Nanobody variants against a DUF4286 family protein

The target is a DUF4286 family protein from Saprolegniaceae.

Target sequence: MAVVYEVVVTCEPAVADRLAEYMTERHLPQILATGCFAFIEFEQSTLHSYRTRYLADSQLDLDRYFAEHTATLRDDFAKHFPSGITSVERVNWNVLRTYRREVESASST

Starting nanobody, numbered sequentially along the chain: QVQLVETGGGLVQPGGSLRLSCTASGFTFSNYFMRWVRQAPGKGLEWLSGINLSGSIANYADSVKGRFTISRDNAKNTLYLQMNSLQPDDTAVYFCAALFDLPPPSGTRIHDKDYWGQGTQVTVSS

Structure prediction before any mutation:
């Protein structure tokens, strides 16, 4: 059963741009390269809050991510942001169903 | 109630050594990733070192690599920092911090929060 691992990071305004750049250019590419997640979505709110959604094909893939990768990746984050992060919340969601609009190739043009 | 208490700071001469301790209560210490951070006078916070749940993986900032050693004793709920070859620019308030590091079970919500100690002063002066 697929799961979505959701992480919400809230930060002080002074670090927000640097946090977004770090996430997009360094941290999330490194996490994707672990092979534990099928995709990653990175989202921003107006309250200096950033949500990352990690789709794992199974709980076993998420467990492997924590067993093998989080220690070094969290150290890297702490090195770049020793301050300015006000909260981190983590939630695990079961994926019950996915609905996507079917996109036909451009034959309708 | 969560509490982290740093001890072992003090005044030391250049080239000297200190061992810092951070004692935890109010949470399951072995489920937490632990780290040391310092703040020198008039400076921002600097991450120094982190250690995983079991103590098998440790990482260091370049500024302290080879001089400082992080360790933990999960039976005593205590984190350590052995600091050798101390220099005047190691003068700072030293903090320990904890971050929850277990995967949430499928279909559950876990709210993590970083916990911080109050800090201990280390002064390196001749």
């Amino acid at each position: 059963m697929a799961v979505v691992y959701e992480v919400v990071v809230t930060c002080e305004p002074a670090v927000a741009d640097r946090l977004a750049e770090y996430m997009t250019e360094r941290h999330l590419p490194q996490i994707l390269a672990t092979g534990c997640f099928a995709f990653i979505e990175f989202e921003q709110s107006t309250l200096h809050s950033y949500r990352t959604r990690y789709l794992a094909d199974s709980q076993l893939d998420l467990d492997r991510y924590f067993a093998e990768h989080t220690a070094t990746l969290r150290d890297d984050f702490a090195k770049h942001f020793p301050s300015g992060i006000t909260s981190v919340e983590r939630v695990n969601w079961n994926v019950l169903r996915t609905y996507r609009r079917e996109v036909e190739s451009a034959s309708s043009t | 109630q969560v509490q982290l208490v740093e001890t072992g700071g003090g005044l030391v001469q250049p080239g000297g050594s200190l061992r810092l301790s951070c004692t935890a209560s109010g949470f399951t210490f072995s489920n937490y990733f632990m780290r040391w951070v310092r703040q020198a006078p008039g400076k921002g916070l600097e991450w120094l070192s982190g250690i995983n749940l079991s103590g098998s993986i440790a990482n260091y900032a370049d500024s302290v690599k080879g001089r400082f050693t992080i360790s933990r004793d999960n039976a005593k709920n205590t984190l350590y920092l052995q600091m050798n070859s101390l220099q005047p620019d190691d003068t700072a308030v030293y903090f320990c911090a904890a971050l929850f590091d277990l995967p949430p079970p499928s279909g559950t919500r876990i709210h993590d929060k970083d916990y911080w100690g109050q800090g201990t002063q280390v002064t390196v002066s001749s």

All structures and effects on binding described here are computed predictions, not measurements.

What happens when the starting binder, the first parent, takes threonine in place of Phe100 and asparagine in place of Asp112? The mutant scores far below the parent. In the binder's CDR3 loop, Phe100 hydrogen-bonds through its backbone to target Arg74, while Asp112 lies against target Arg90 and forms a salt bridge with it. The mutant cannot be placed reliably on the target. Losing the negative charge may matter, but the effects of the two edits cannot be separated.

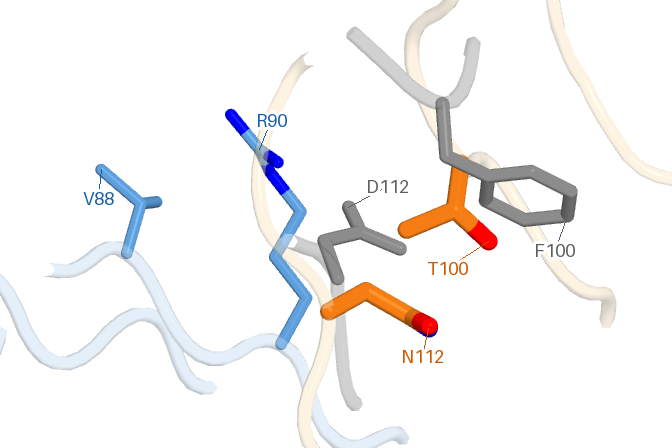
Asparagine in place of Asp112 and threonine in place of Phe100, with old side chains gray, new ones orange, and target Val88 and Arg90 blue. Throughout, dashed lines are the polar contacts of just the one model drawn; a bond that most other predictions lack is treated as absent in the text.

How does the binder fare with glutamate in place of Arg109 in CDR3? This edit is predicted to destabilize the complex greatly. Arg109 rests against Val91 on a target strand, whereas the glutamate mutant has no dependable binding position. Reversing the charge near target Glu89 plausibly introduces repulsion.

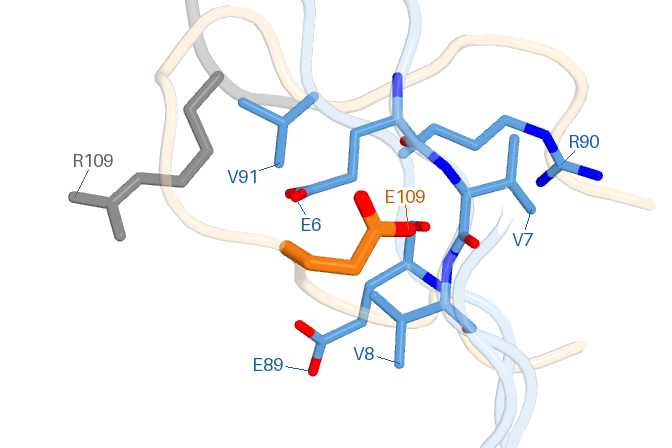
Glutamate in place of Arg109, overlaid on the parent's pose, with target residues including Glu89, Arg90 and Val91.

What about aspartate in place of Gly50 together with glutamine in place of Pro104? The pair is expected to reduce affinity sharply. Gly50 in CDR2 only grazes target Asp75, while Pro104 in CDR3 nestles against target Tyr5, Phe66 and Asn92 and makes a backbone hydrogen bond to the last. No trustworthy arrangement emerges for the mutant. An acid beside Asp75 could be responsible, as could a flexible polar side chain where proline met aromatic rings.

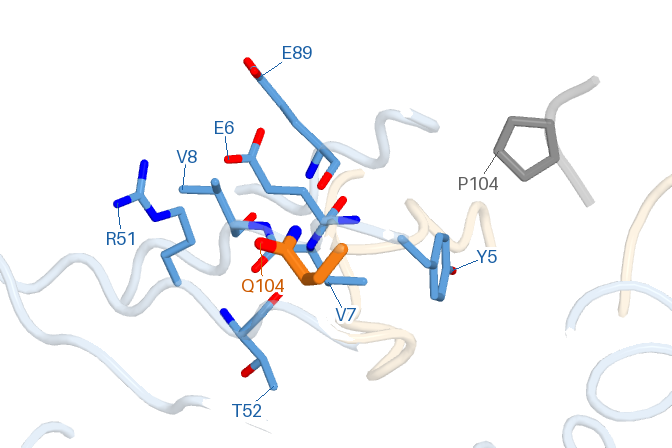
Glutamine in place of Pro104, overlaid on the parent's pose, with target residues including Tyr5, Arg51 and Glu89.

What is the effect of lysine in place of Phe33 in CDR1? It is predicted to be very harmful. The phenylalanine lies against Ala71 and Asp75 on a helical stretch of the target, and with lysine the binder's placement becomes uncertain. Although lysine could in principle pair with Asp75, this spot seems to prefer a broad, uncharged surface.

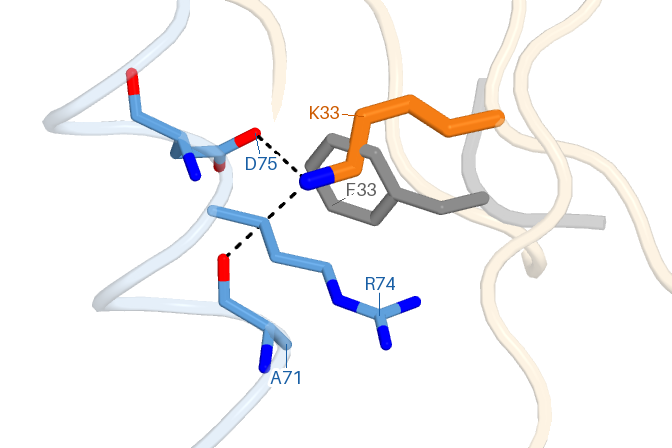
Lysine in place of Phe33, with target Ala71, Arg74 and Asp75.

How does CDR3 respond to tyrosine in place of both Asp101 and Pro103? The mutant underperforms severely in silico, so the starting design remains the parent. Asp101 makes a hydrogen bond to target Thr70 and a salt bridge to target Arg74, and Pro103 sits against target Asp63 and Phe66. The mutant's contacts cannot be assigned with confidence. Two bulky rings may crowd or reshape the loop, though either alone might be responsible.

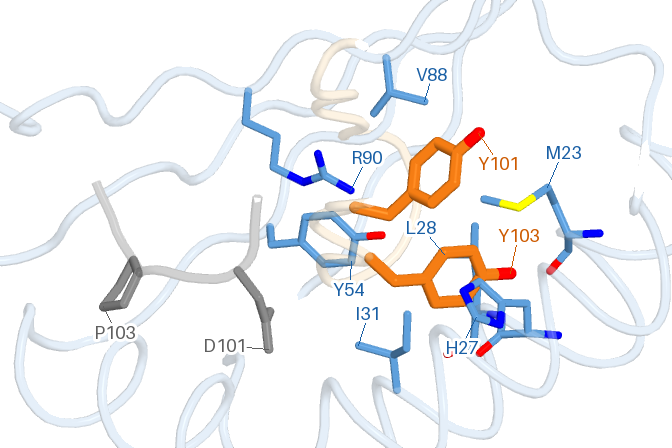
Tyrosine in place of Asp101 and Pro103, overlaid on the parent's pose, with target residues including His27, Tyr54 and Arg90.

And what of glycine in place of Asp101, on its own? This edit is predicted to stabilize the complex greatly, and the mutant becomes the parent. The bonds to target Thr70 and Arg74 disappear, and Gly101 merely brushes target Phe66. Binder Phe33 meanwhile trades its packing against target Asp75 for Thr70. These contacts do not readily explain so large a gain. Glycine may let the loop settle more comfortably, or spare it the cost of stripping water from a charged group.

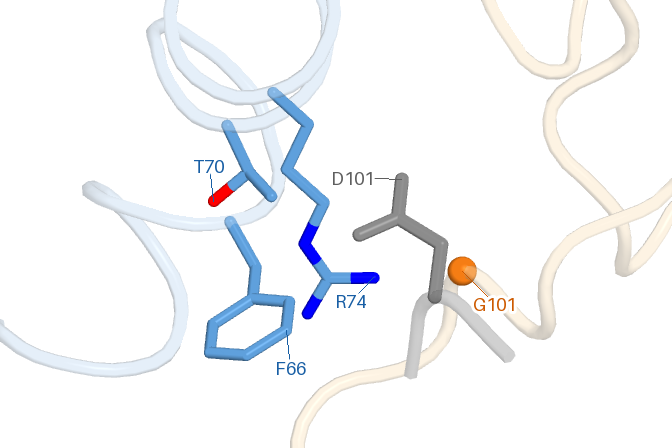
Glycine in place of Asp101, with target Phe66, Thr70 and Arg74.

What does lysine in place of Pro103 do in this parent? It is expected to enhance affinity, and it is carried forward. Here the proline leans only on target Phe66. Lysine keeps that contact, reaches target Leu62 and forms a salt bridge with target Asp63. Its hydrocarbon stem and charged tip appear to suit a helix with greasy and acidic residues side by side. The gain comes although binder Leu99 loses its packing against target Arg74, Pro104 its packing against target Asn92, and Ser106 its hydrogen bond to target Asn94.

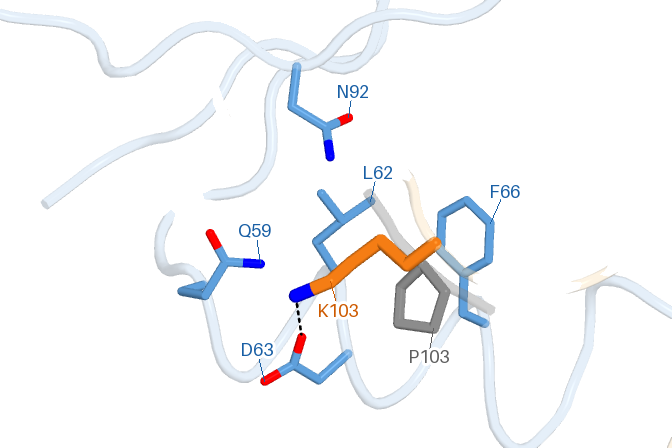
Lysine in place of Pro103, with target Gln59, Leu62, Asp63, Phe66 and Asn92.

How does aspartate in place of Phe33 compare? It scores far below the parent. The ring now covers target Thr70, Ala71 and Arg74, while the short aspartate hardly reaches the latter two. Packing is also lost between binder Asn59 and target Thr72, and between binder Asp112 and target Arg90. Since both charges fare poorly at position 33, the large nonpolar surface is probably what counts.

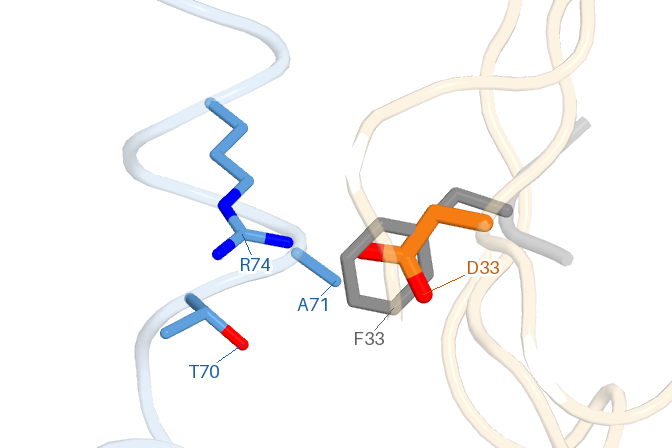
Aspartate in place of Phe33, with target Thr70, Ala71 and Arg74.

What follows from glutamate in place of Asp112? The edit is predicted to be harmless but brings no clear gain, so the parent stands. Both acids form a salt bridge with target Arg90, and both touch target Val88 and pair with its backbone. Glutamate adds a salt bridge to target Arg74, which binder Leu99 also contacts again, but it gives up packing against Arg90. These changes may offset one another.

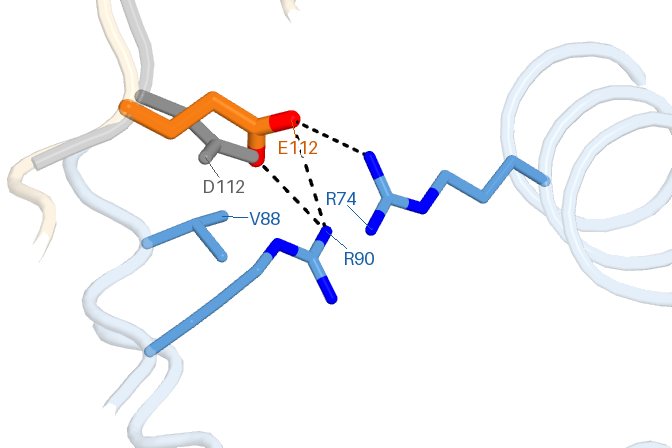
Glutamate in place of Asp112, with target Arg74, Val88 and Arg90.

Where do threonine in place of Ile57 and glutamine in place of Leu102 leave the binder? It scores about level with the parent, and neither edit is kept. Ile57 in CDR2 skims target Glu68 and Thr72, and threonine skims only Thr72. In CDR3, either residue at 102 makes just glancing contact with target Phe66. Binder Asn59 loses its packing against Thr72, but these fringe positions seem to accept polar replacements.

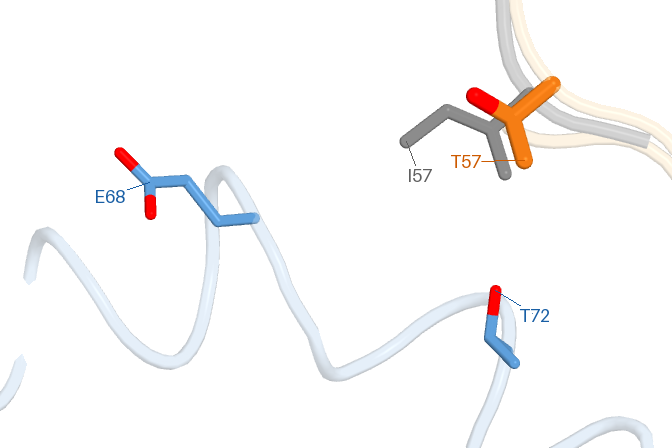
Threonine in place of Ile57, with target Glu68 and Thr72.

What comes of tryptophan in place of Leu99 plus isoleucine in place of Ser106, both in CDR3? The mutant outperforms the parent in silico and replaces it. Leu99 scarcely reaches target Arg74, whereas tryptophan spreads over Arg74 and Ala78. Ser106 lightly touches target Asn92 and Asn94, whereas isoleucine fits against target Gln59 and Asn94. Binder Lys103 gains a hydrogen bond to Gln59, while binder Arg35 and Asn59 lose their packing against target Ala78 and Thr72, respectively. Larger hydrophobic side chains probably fill space better, though neither edit can be credited alone.

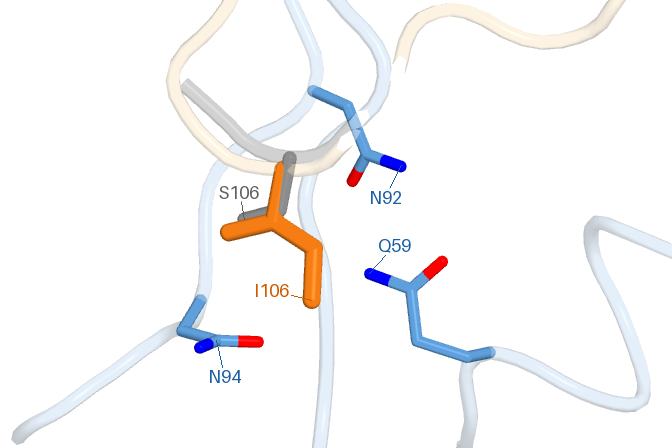
Isoleucine in place of Ser106, with target Gln59, Asn92 and Asn94.

What if the binder then takes aspartate in place of Ile106? A large reduction in affinity is expected. Isoleucine's contacts with target Gln59 and Asn94 vanish, and aspartate finds no lasting partner. Nearby, binder Lys103 loses its hydrogen bond to Gln59, Gly107 its backbone pairing with target Asn92, and Arg109 its packing against target Val91. A negative charge here seems to unsettle the surrounding stretch of CDR3.

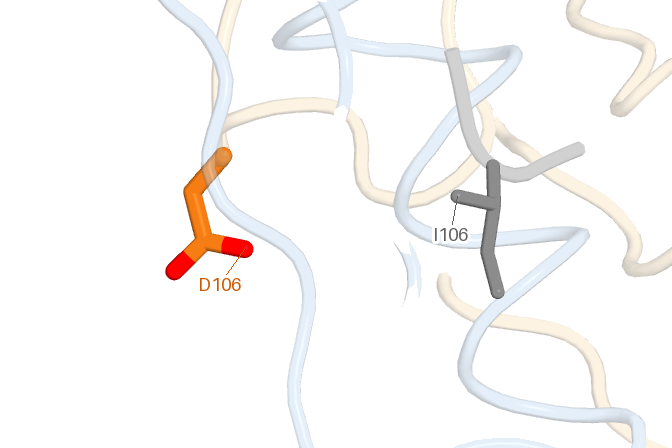
Aspartate in place of Ile106, with the parent overlaid on the mutant's pose.

How does glutamine in place of Thr108 in CDR3 turn out? Predicted affinity is essentially unchanged, and threonine stays. Thr108 grazes target Arg90, Val91 and Asn92, and glutamine grazes the first two. Binder Lys103 loses its hydrogen bond to target Gln59 and Ile106 its packing there, which suggests that those contacts are dispensable.

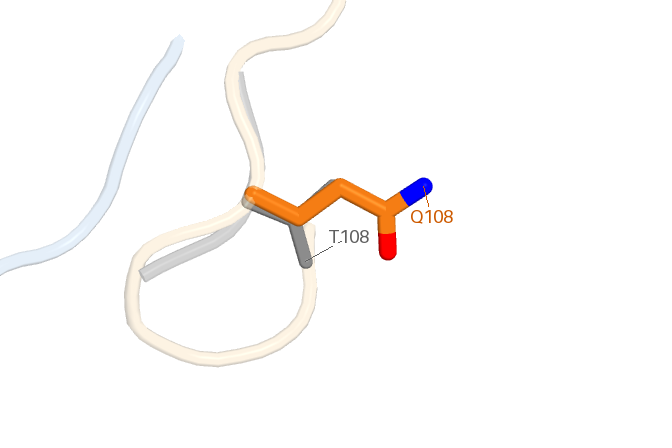
Glutamine in place of the binder's Thr108.

What does tyrosine in place of His111 do? It is predicted to be harmless, with no advantage, and is not retained. This CDR3 histidine both lies against target Glu89 and hydrogen-bonds to it, while tyrosine keeps only the packing. A ring against Glu89 may be enough, with the hydrogen bond adding little.

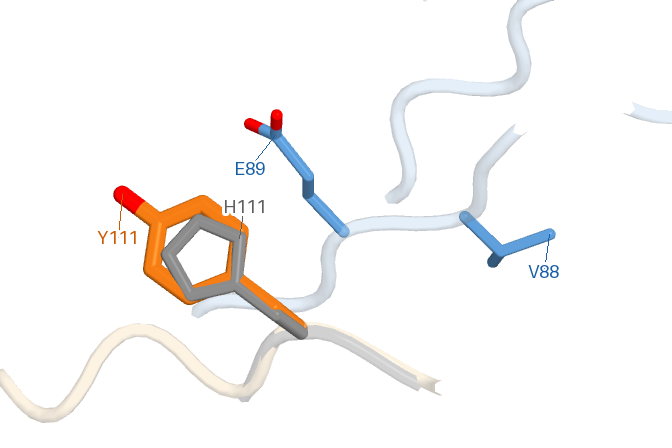
Tyrosine in place of His111, with target Val88 and Glu89.

How does the binder do with tyrosine in place of Thr108? It matches the parent in silico, and the parent is kept. Like threonine, tyrosine makes only faint contact with target Arg90 and Val91, and it no longer grazes Asn92. With threonine, glutamine and tyrosine all faring alike, this side chain probably points mostly away from the target.

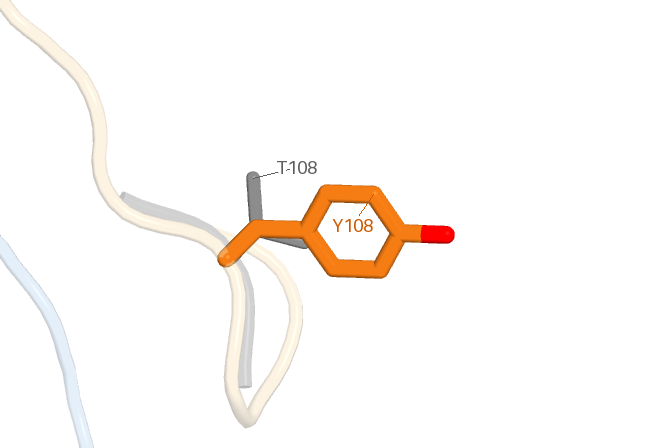
Tyrosine in place of the binder's Thr108.

What is the result of tyrosine in place of Asn52 in CDR2? It is predicted to destabilize the complex severely. Asn52 only just meets target Ala71, yet the mutant has no reliable docked position. The ring may be too large for the gap, so light contact need not mean spare room.

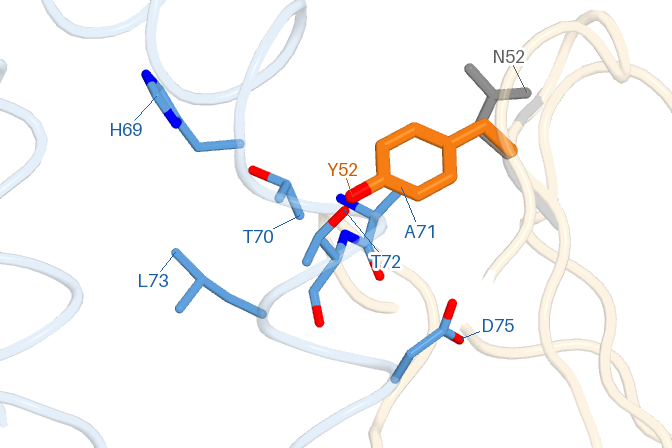
Tyrosine in place of Asn52, overlaid on the parent's pose, with target residues including Thr70, Ala71, Thr72 and Asp75.

And glutamine in place of Asn52? This mutant scores below the parent, though less drastically than the tyrosine mutant. Glutamine retains the amide but is one methylene longer, and it presses against target Ala71 where asparagine only brushed it. Both results fit a tight space in which added bulk is costly, and Asn52 stays.

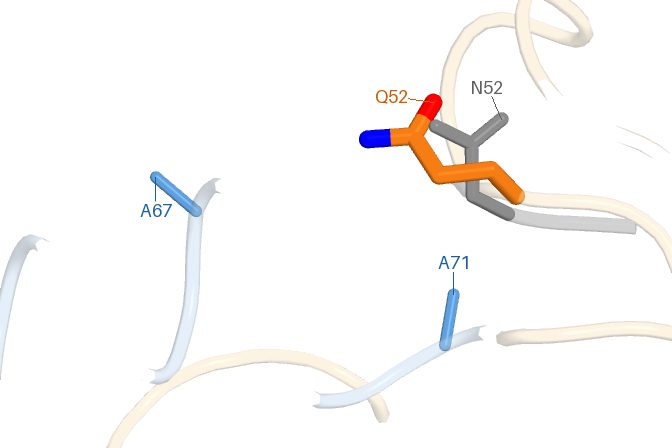
Glutamine in place of Asn52, with target Ala67 and Ala71.

What happens with proline in place of Gly50? The edit is predicted to be very harmful and is not kept. Proline sits against target Asp75, which glycine hardly reached, and binder Arg35 gains a salt bridge to that residue. However, framework residues Leu45 and Trp47 lose their packing against target Pro82 and Asp75, respectively, and binder Asn59 loses its hydrogen bond to target Thr72. Proline may distort or displace this face of the nanobody. A need for glycine would also fit the earlier double mutant carrying aspartate here.

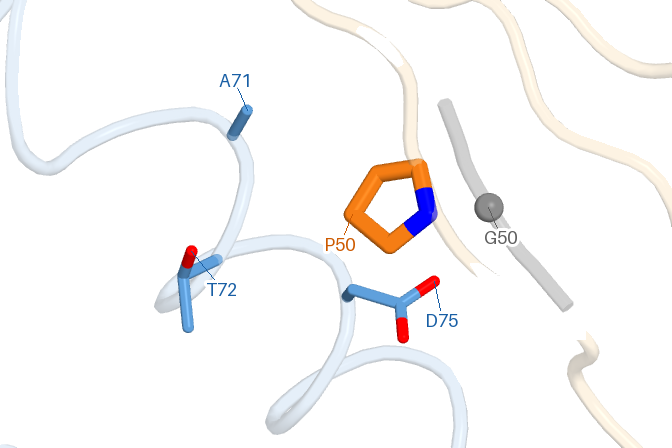
Proline in place of Gly50, with target Ala71, Thr72 and Asp75.

The best design overall carries tryptophan in place of Leu99, glycine in place of Asp101, lysine in place of Pro103 and isoleucine in place of Ser106. It scores far above the start, and its interface is predicted with confidence.

Final sequence: QVQLVETGGGLVQPGGSLRLSCTASGFTFSNYFMRWVRQAPGKGLEWLSGINLSGSIANYADSVKGRFTISRDNAKNTLYLQMNSLQPDDTAVYFCAAWFGLKPPIGTRIHDKDYWGQGTQVTVSS

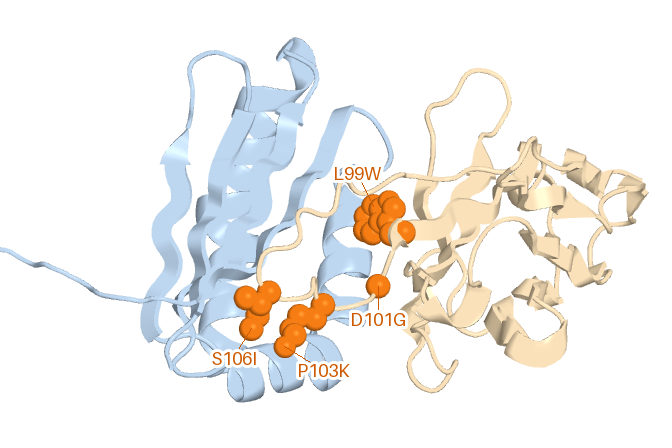
The whole final complex, with the target pale blue, the binder pale orange and the side chains that differ from the start as orange spheres.

Against this target, the predictions favor a binder whose CDR3 pairs with a strand while reaching across to the helices. Binder Gly107, Ile110 and Asp112 bond backbone to backbone with target Asn92, Arg90 and Val88. Along that strand, the favored side chains are arginine at 109, meeting target Glu89 and Val91, and either acid at 112, facing target Arg90. Pro104 sits against target Tyr5 and Phe66, and lysine at 103 suits target Leu62, Asp63 and Phe66. Glycine is preferred at 101, and the hydrophobic Trp99 and Ile106 are favored as a pair.

Outside CDR3, the predictions favor an aromatic ring at binder position 33 against target Thr70, Ala71 and Arg74, supported by Leu45, Trp47 and Asn59 along the target surface from Thr72 to Pro82. Binder positions 57, 102, 108 and 111 tolerate the replacements tried. The predictions argue against a charge at 33, an acid at 106 or 109, and extra bulk at 50 or 52, even where that bulk makes a new contact.